Client: The target is an iron-sulfur cluster assembly accessory protein from Rickettsiales.

Target sequence: MNNFNITNSAAKRISFLQNNSSEKKYFRISVNGGGCSGFMYEFVFTREKHENDLVFQKNSVFVLIDEISQKFLNNAKLEFIEELGNSYFQISNPNASSKCGCGNSFSL

Starting minibinder: QRRQQRREQAARERARRARKRAFYQRYFRMFMDQLKKMEKKGGKTKAKKQVIRMFREMIRFIRRQMAQL

Consultant: Every structure and every effect on binding here is a computed prediction, not a measurement.

Client: Does changing the starting binder by R16L, R26Y, Y27H and F31W improve recognition of the target?

Consultant: No, predicted recognition worsens, so the starting design remains the baseline. All four changes lie in the first helix. Position 16 loses its salt bridge to the target's E51, and position 26 its hydrogen bond to N32. H27 only touches the target's I68, whereas tyrosine also hydrogen-bonded to D66, S69 and the V31 backbone. The pose shifts, and W31 takes over M30's contacts with the target's N32, G33 and F39. The lost polar bonds may explain the decline.

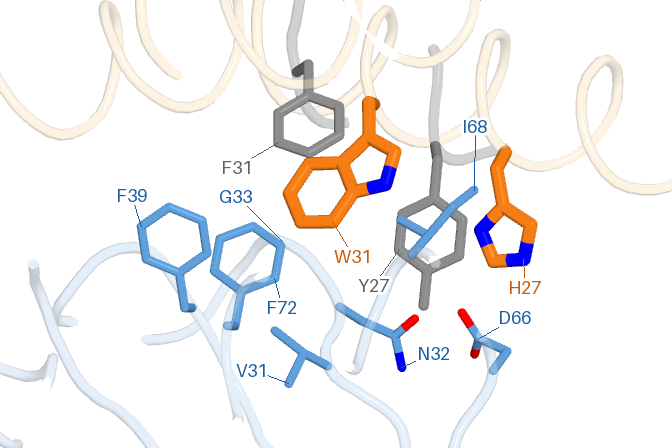
F31W and Y27H near the target's V31, N32, G33, F39, D66, I68 and F72, with old side chains gray, new ones orange and target residues blue. In every panel, a dashed line is a polar contact in that particular model; a bond that most other predictions lack is treated as absent in the text.

Client: Would a candidate with M54F and F55L bind better or worse than the baseline?

Consultant: Better, by prediction, and it becomes the baseline. In the second helix, F54 keeps methionine's contact with the target's L108 and adds F72. L55 gives up L108 and only grazes F39. An aromatic ring may be more useful at 54, where it reaches F72, though the two changes are not separated here.

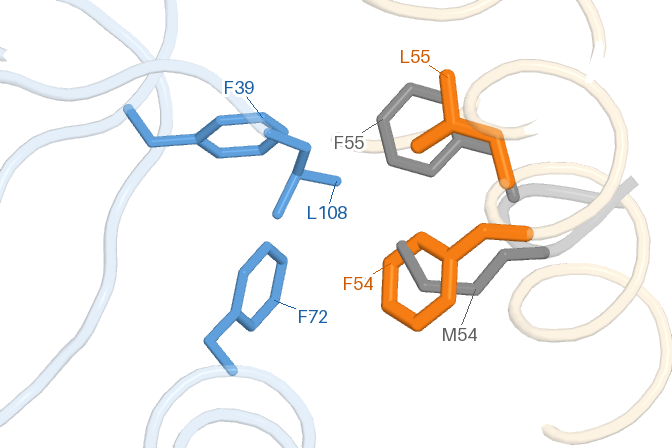
M54F and F55L beside the target's F39, F72 and L108.

Client: Would you expect F23I, M30Q, V51E and F61L to help the binder engage the target?

Consultant: No, they should hinder it severely, and the baseline stands. In the baseline, F23 lies against the target's N52, D66, E67 and I68, M30 against N32, G33 and F39, V51 against L108, and F61 against I68. The candidate has no reliable placement, so I can only infer that removing rings and making nonpolar positions polar together costs too much.

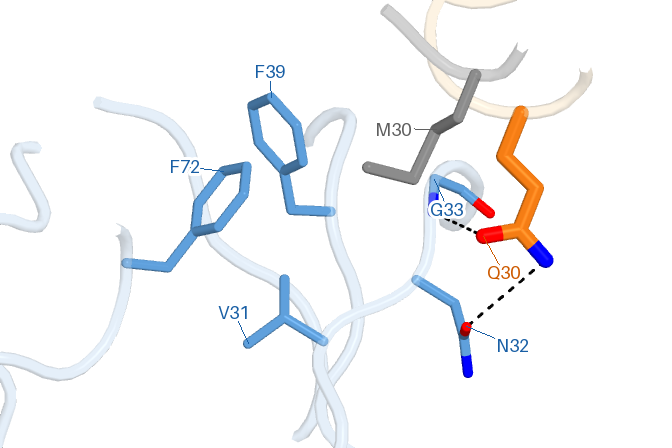
M30Q with the target's V31, N32, G33, F39 and F72.

Client: Tell me whether F28L with F61Y leaves binding better or worse.

Consultant: Better in the prediction, so both carry forward. Y61, in the second helix, keeps the ring contact with the target's I68, and now also rests against E67 and hydrogen-bonds to it. Position 28 has no consistent contact either way. Tyrosine's hydroxyl, a good partner for a carboxylate, is the likelier cause, but F28L could act indirectly.

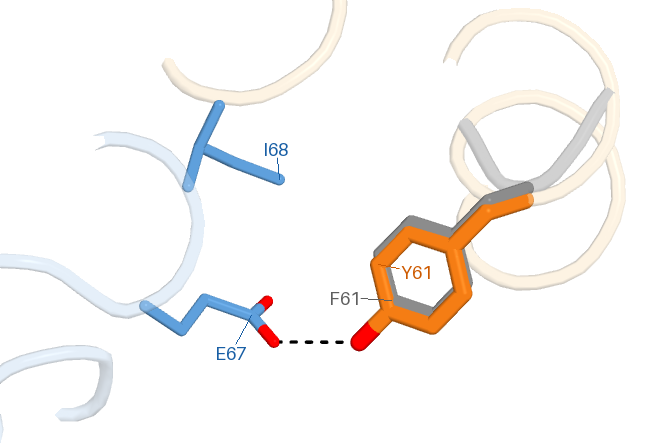
F61Y beside the target's E67 and I68.

Client: After Y24W and V51K, does binding go down?

Consultant: Yes, predicted binding drops, and neither change is kept. W24 touches the target's E67 and I68 but loses tyrosine's hydrogen bonds to N52 and E67, and the binder's Y61 no longer rests against E67. K51 gains a hydrogen bond to the backbone of the target's L108, which apparently does not compensate.

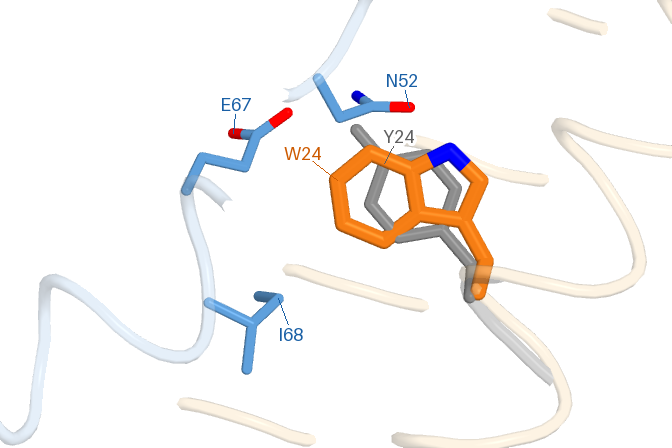
Y24W near the target's N52, E67 and I68.

Client: Does M58L improve recognition?

Consultant: Yes, predicted recognition improves, giving a new baseline. This second-helix position trades the target's I68 for F72 while keeping K71, and the binder's F54 now reaches K71 too. Leucine is branched and less flexible than methionine, and may fit more snugly between the F72 ring and the nonpolar stem of K71.

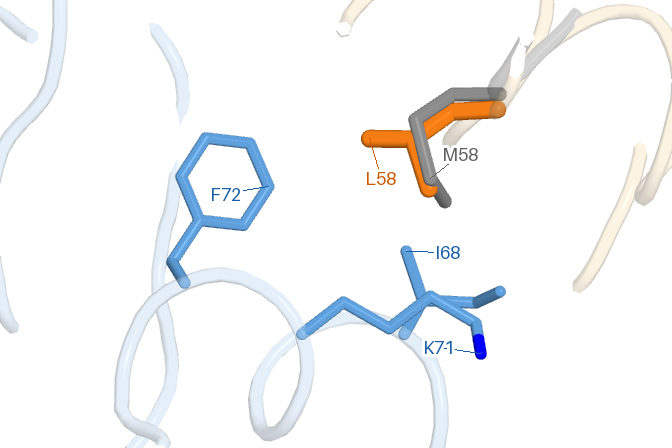
M58L with the target's I68, K71 and F72.

Client: Would the Q5R candidate bind better or worse?

Consultant: Neither; the prediction is about the same, and Q5 stays. Both side chains sit clear of the target, early in the first helix. The binder's F54 loses its contact with the target's K71, at no evident cost.

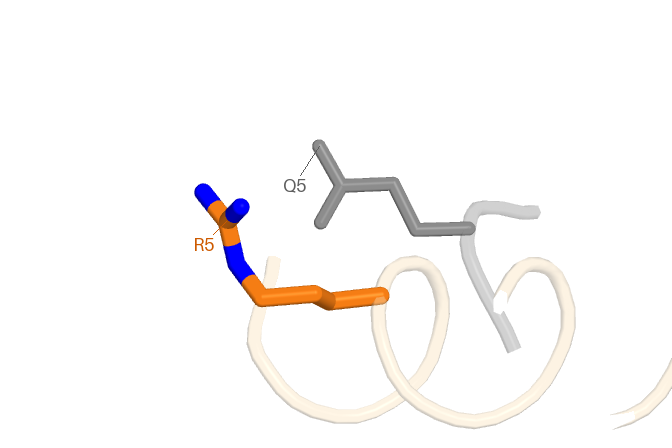
Q5R, with no target residue close enough to be drawn.

Client: Would you expect K20L, A22R, Q25M and F31W to help?

Consultant: Yes, they should help, and all four join the baseline. F31 touched the target's I68 and F72; the broader W31 keeps F72 and spreads across V31, N32, G33 and F39. Glycine leaves room for a large, flat ring. L20 still touches the target's E51 and N52 but forfeits the salt bridge, while positions 22 and 25 make no lasting contact. The binder's Q34 also hydrogen-bonds to the target's G38 backbone. W31 is a plausible contributor, but it is not isolated, and it also appeared in the first, unsuccessful candidate.

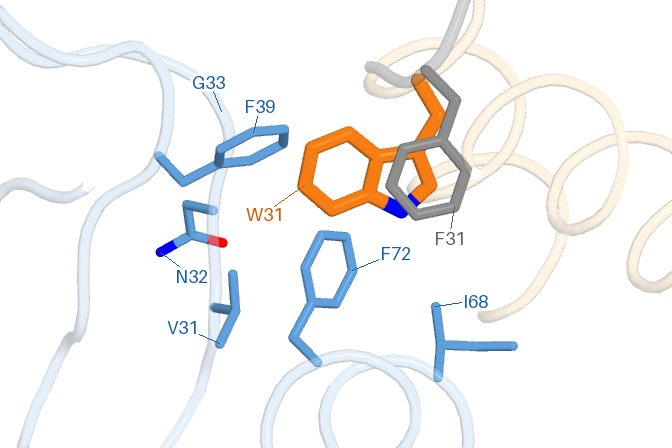
F31W with the target's V31, N32, G33, F39, I68 and F72.

Client: Tell me whether L20R makes binding better or worse.

Consultant: Neither; predicted binding looks about equal, so L20 stays. Arginine only brushes the target's E51 and N52, forming no salt bridge, while the binder's Y24 regains a hydrogen bond to N52. A nearby acid does not guarantee that a positive charge pays off.

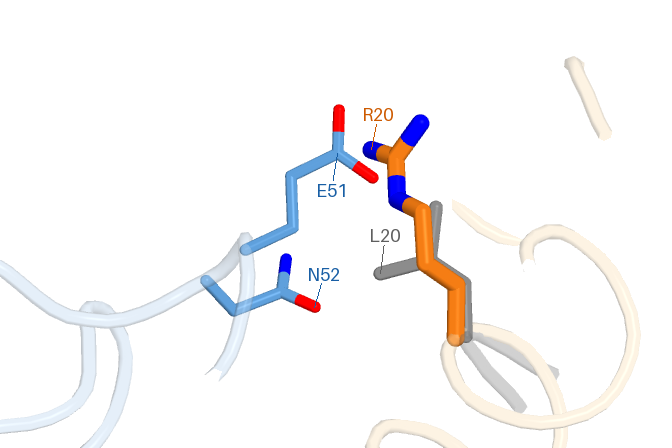
L20R beside the target's E51 and N52.

Client: With R16E, F23L, Y24F and L55M, does binding fall?

Consultant: Yes, sharply in the prediction, with no dependable pose, and I keep the baseline. R16E puts an acid where arginine paired with the target's E51. F23L removes the ring lying over D66, E67 and I68, Y24F removes the hydroxyl bonded to E67, and L55M alters a contact with F39. Repulsion and lost contacts could both contribute.

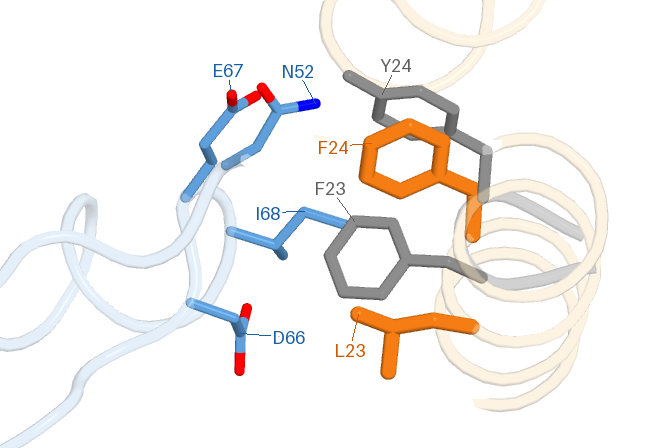
F23L and Y24F near the target's N52, D66, E67 and I68.

Client: Do R26L and Y27G improve recognition?

Consultant: No, computed recognition worsens, and both are dropped. Neither new residue holds on to the target. R26's hydrogen bond to the target's N32 goes, as do Y27's bonds to D66 and S69 and its contact with I68. Glycine can also destabilize a helix. The binder's R19 takes over the E51 salt bridge from R16, apparently without making up the loss.

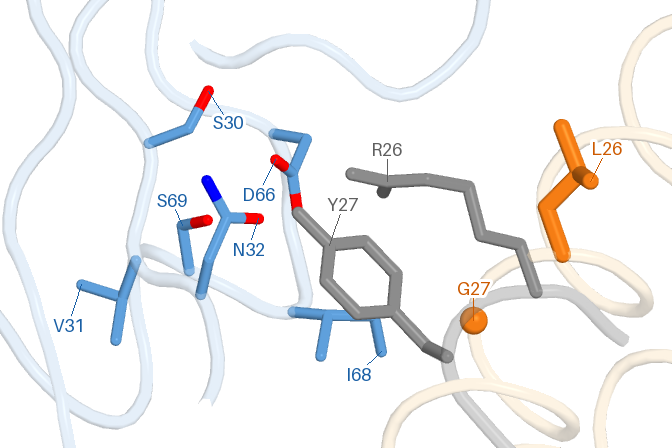
Y27G and R26L near the target's V31, N32, D66, I68 and S69.

Client: Would a candidate with R16H and F54E bind better or worse?

Consultant: Much worse by prediction, so the baseline holds. H16 touches the target's E51 without a salt bridge, though the binder's R19 supplies one. E54 keeps L108 but loses K71 and F72, and R26 loses its hydrogen bond to the target's N32. A carboxylate is probably a poor substitute for a ring on this largely nonpolar patch, even with K71 nearby.

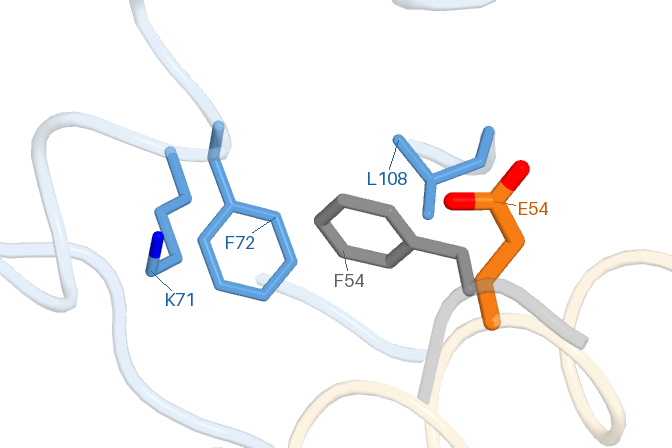
F54E with the target's K71, F72 and L108.

Client: Would you expect L20M to help?

Consultant: No, predicted engagement seems unaffected, and L20 remains. Methionine meets the target's E51 and N52 just as leucine does. With arginine also level, this position appears tolerant.

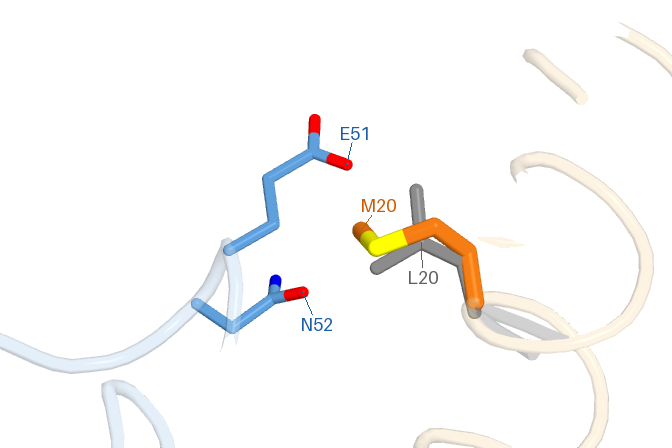
L20M beside the target's E51 and N52.

Client: Tell me whether Y27M with M30T leaves binding better or worse.

Consultant: Far worse in the prediction, with no trustworthy pose; neither is adopted. Methionine cannot reproduce Y27's hydrogen bonds to the target's D66 and S69. Threonine is shorter than M30, which lies against N32 and G33, and is less suited to a helix. Since the earlier candidate with Y27G kept a pose, M30T may share the blame.

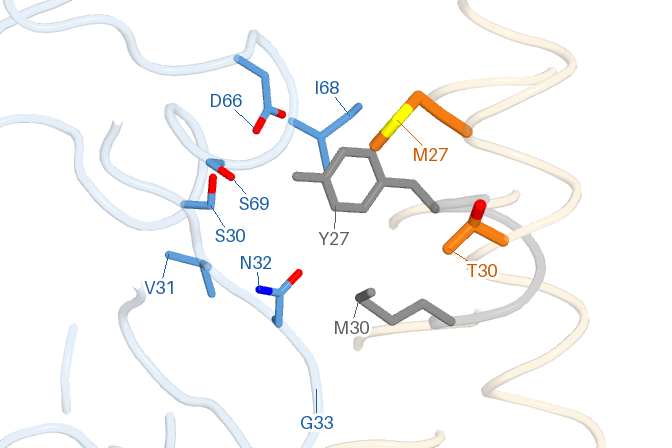
Y27M and M30T near the target's N32, G33, D66, I68 and S69.

Client: After M30K and Y61L, does binding go down?

Consultant: Yes, predicted binding falls steeply, and the baseline is unchanged. M30K brings a charge to the contact with the target's N32 and G33. Y61L removes both the hydroxyl bonded to E67 and the ring against I68 and K71. Either could matter, and the pose is too uncertain to say more.

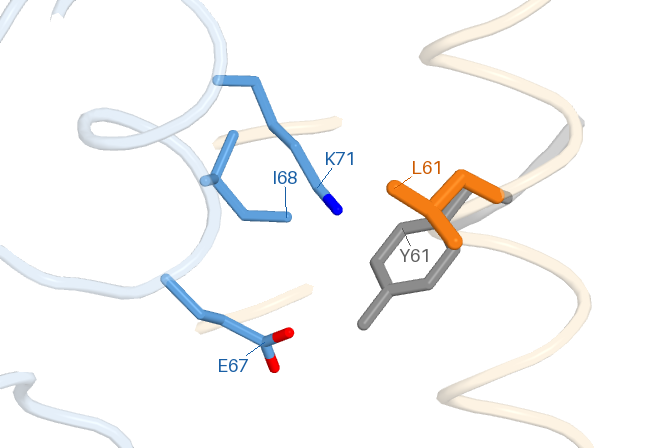
Y61L with the target's E67, I68 and K71, the variant laid onto the earlier design's pose.

Client: Do Y27K, M30K, L55E and Y61S improve recognition?

Consultant: No, predicted recognition is far worse, so none is kept. K27 forms a salt bridge with the target's D66 and hydrogen-bonds to N32, S69 and the V31 backbone, while K30 pairs with E42. But E55 scarcely reaches the target's F39, and S61 loses E67 and K71 and only skims I68. The binder's L20 and F23 also leave the target's N52. The new charge pairs seem unable to replace the lost nonpolar and aromatic fit.

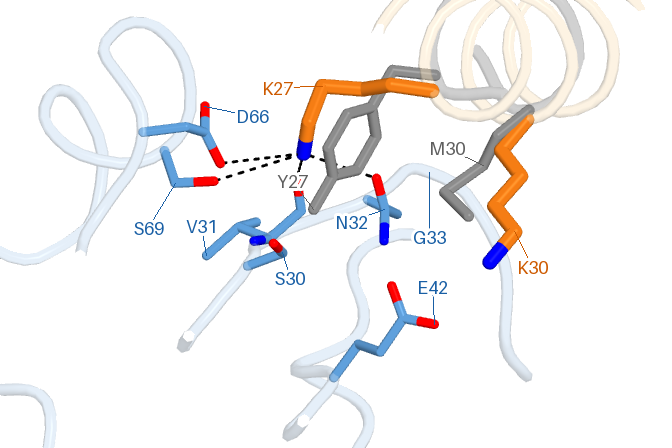
Y27K and M30K near the target's V31, N32, E42, D66 and S69, the old binder laid onto the new pose.

Client: Would a candidate with F23V, F54Y, L55H and Y61F bind better or worse?

Consultant: Much worse by prediction, with no credible placement, so the baseline stays. Valine offers far less surface than F23 to the target's N52, D66, E67 and I68. Y54 and H55 bring polar groups to positions facing F72 and F39, and F61 cannot hydrogen-bond to E67. Earlier designs had a pose with F61, so that change alone is unlikely to explain this.

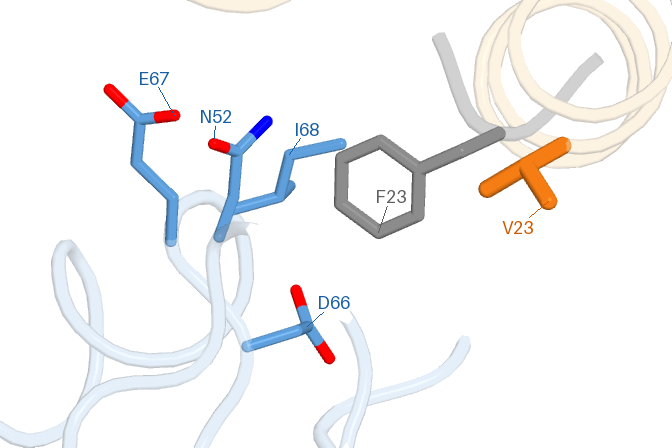
F23V near the target's N52, D66, E67 and I68.

Client: Would you expect Y61Q and I62A to help?

Consultant: No, they should hinder engagement greatly, and both are discarded. No convincing pose emerges. In the baseline, Y61 and I62 both cover the target's I68 from the second helix. Glutamine could still donate a hydrogen bond to E67, but it lacks the ring, and alanine is small, so I suspect too much nonpolar cover is lost.

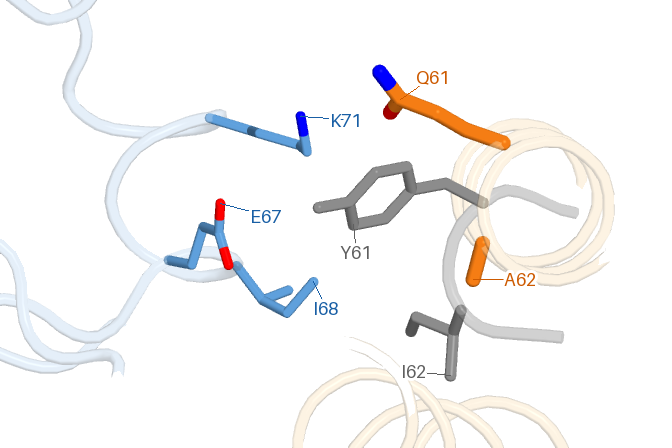
Y61Q and I62A beside the target's E67, I68 and K71.

Client: Tell me whether F54H leaves binding better or worse.

Consultant: Worse in the prediction, so F54 stays. Histidine still touches the target's F72 and L108 but loses K71, and the binder's L58 loses I68. This single change suggests that the site prefers a larger, nonpolar ring to a small, polar one.

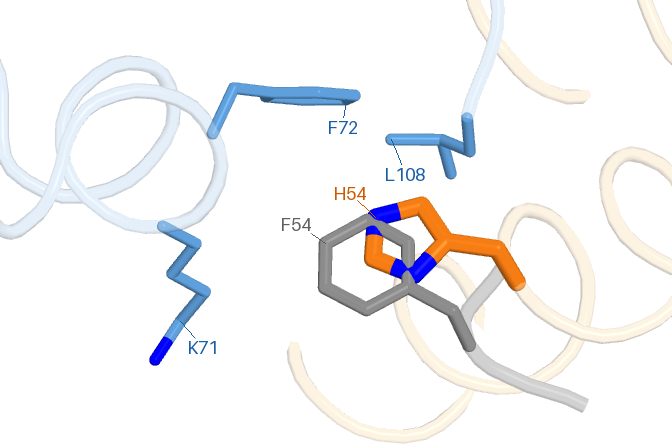
F54H with the target's K71, F72 and L108.

Client: Which design is best overall?

Consultant: The baseline carrying K20L, A22R, Q25M, F28L, F31W, M54F, F55L, M58L and F61Y. It is predicted to bind far better than the start, with a confidently modelled interface.

Final sequence: QRRQQRREQAARERARRARLRRFYMRYLRMWMDQLKKMEKKGGKTKAKKQVIRFLRELIRYIRRQMAQL

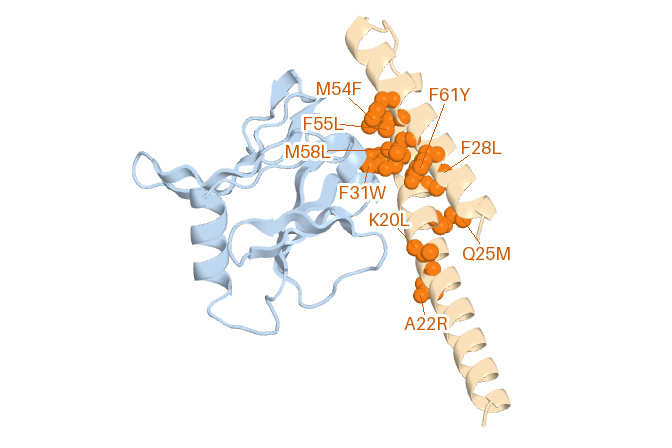
The whole final complex, with the target pale blue, the binder pale orange and side chains that differ from the start as orange spheres.

Client: What does this target want from a binder?

Consultant: The predictions favor nonpolar cover over the target's I68, F72, F39 and L108, edged with hydrogen bonds. On the binder's first helix, that means F23 over D66 through I68, tyrosines at 24 and 27 bonding to E67, D66 and S69, and M30 and W31 against the strand around N32. R16 and R26 add polar links to E51 and N32. On the second helix, they favor F54 and L58 against K71 and F72, Y61 bonding to E67, and nonpolar residues at 51, 55 and 62. Positions 5 and 20 tolerate the substitutions tried.

They disfavor shrinking the aromatics at 23, 27 and 61, losing the hydroxyl at 24, and placing polar or charged residues at 30, 51, 54 or 55, even where a new hydrogen bond or salt bridge forms. Most of this rests on grouped changes; the clearest single-position preferences are leucine over methionine at 58 and phenylalanine over histidine at 54.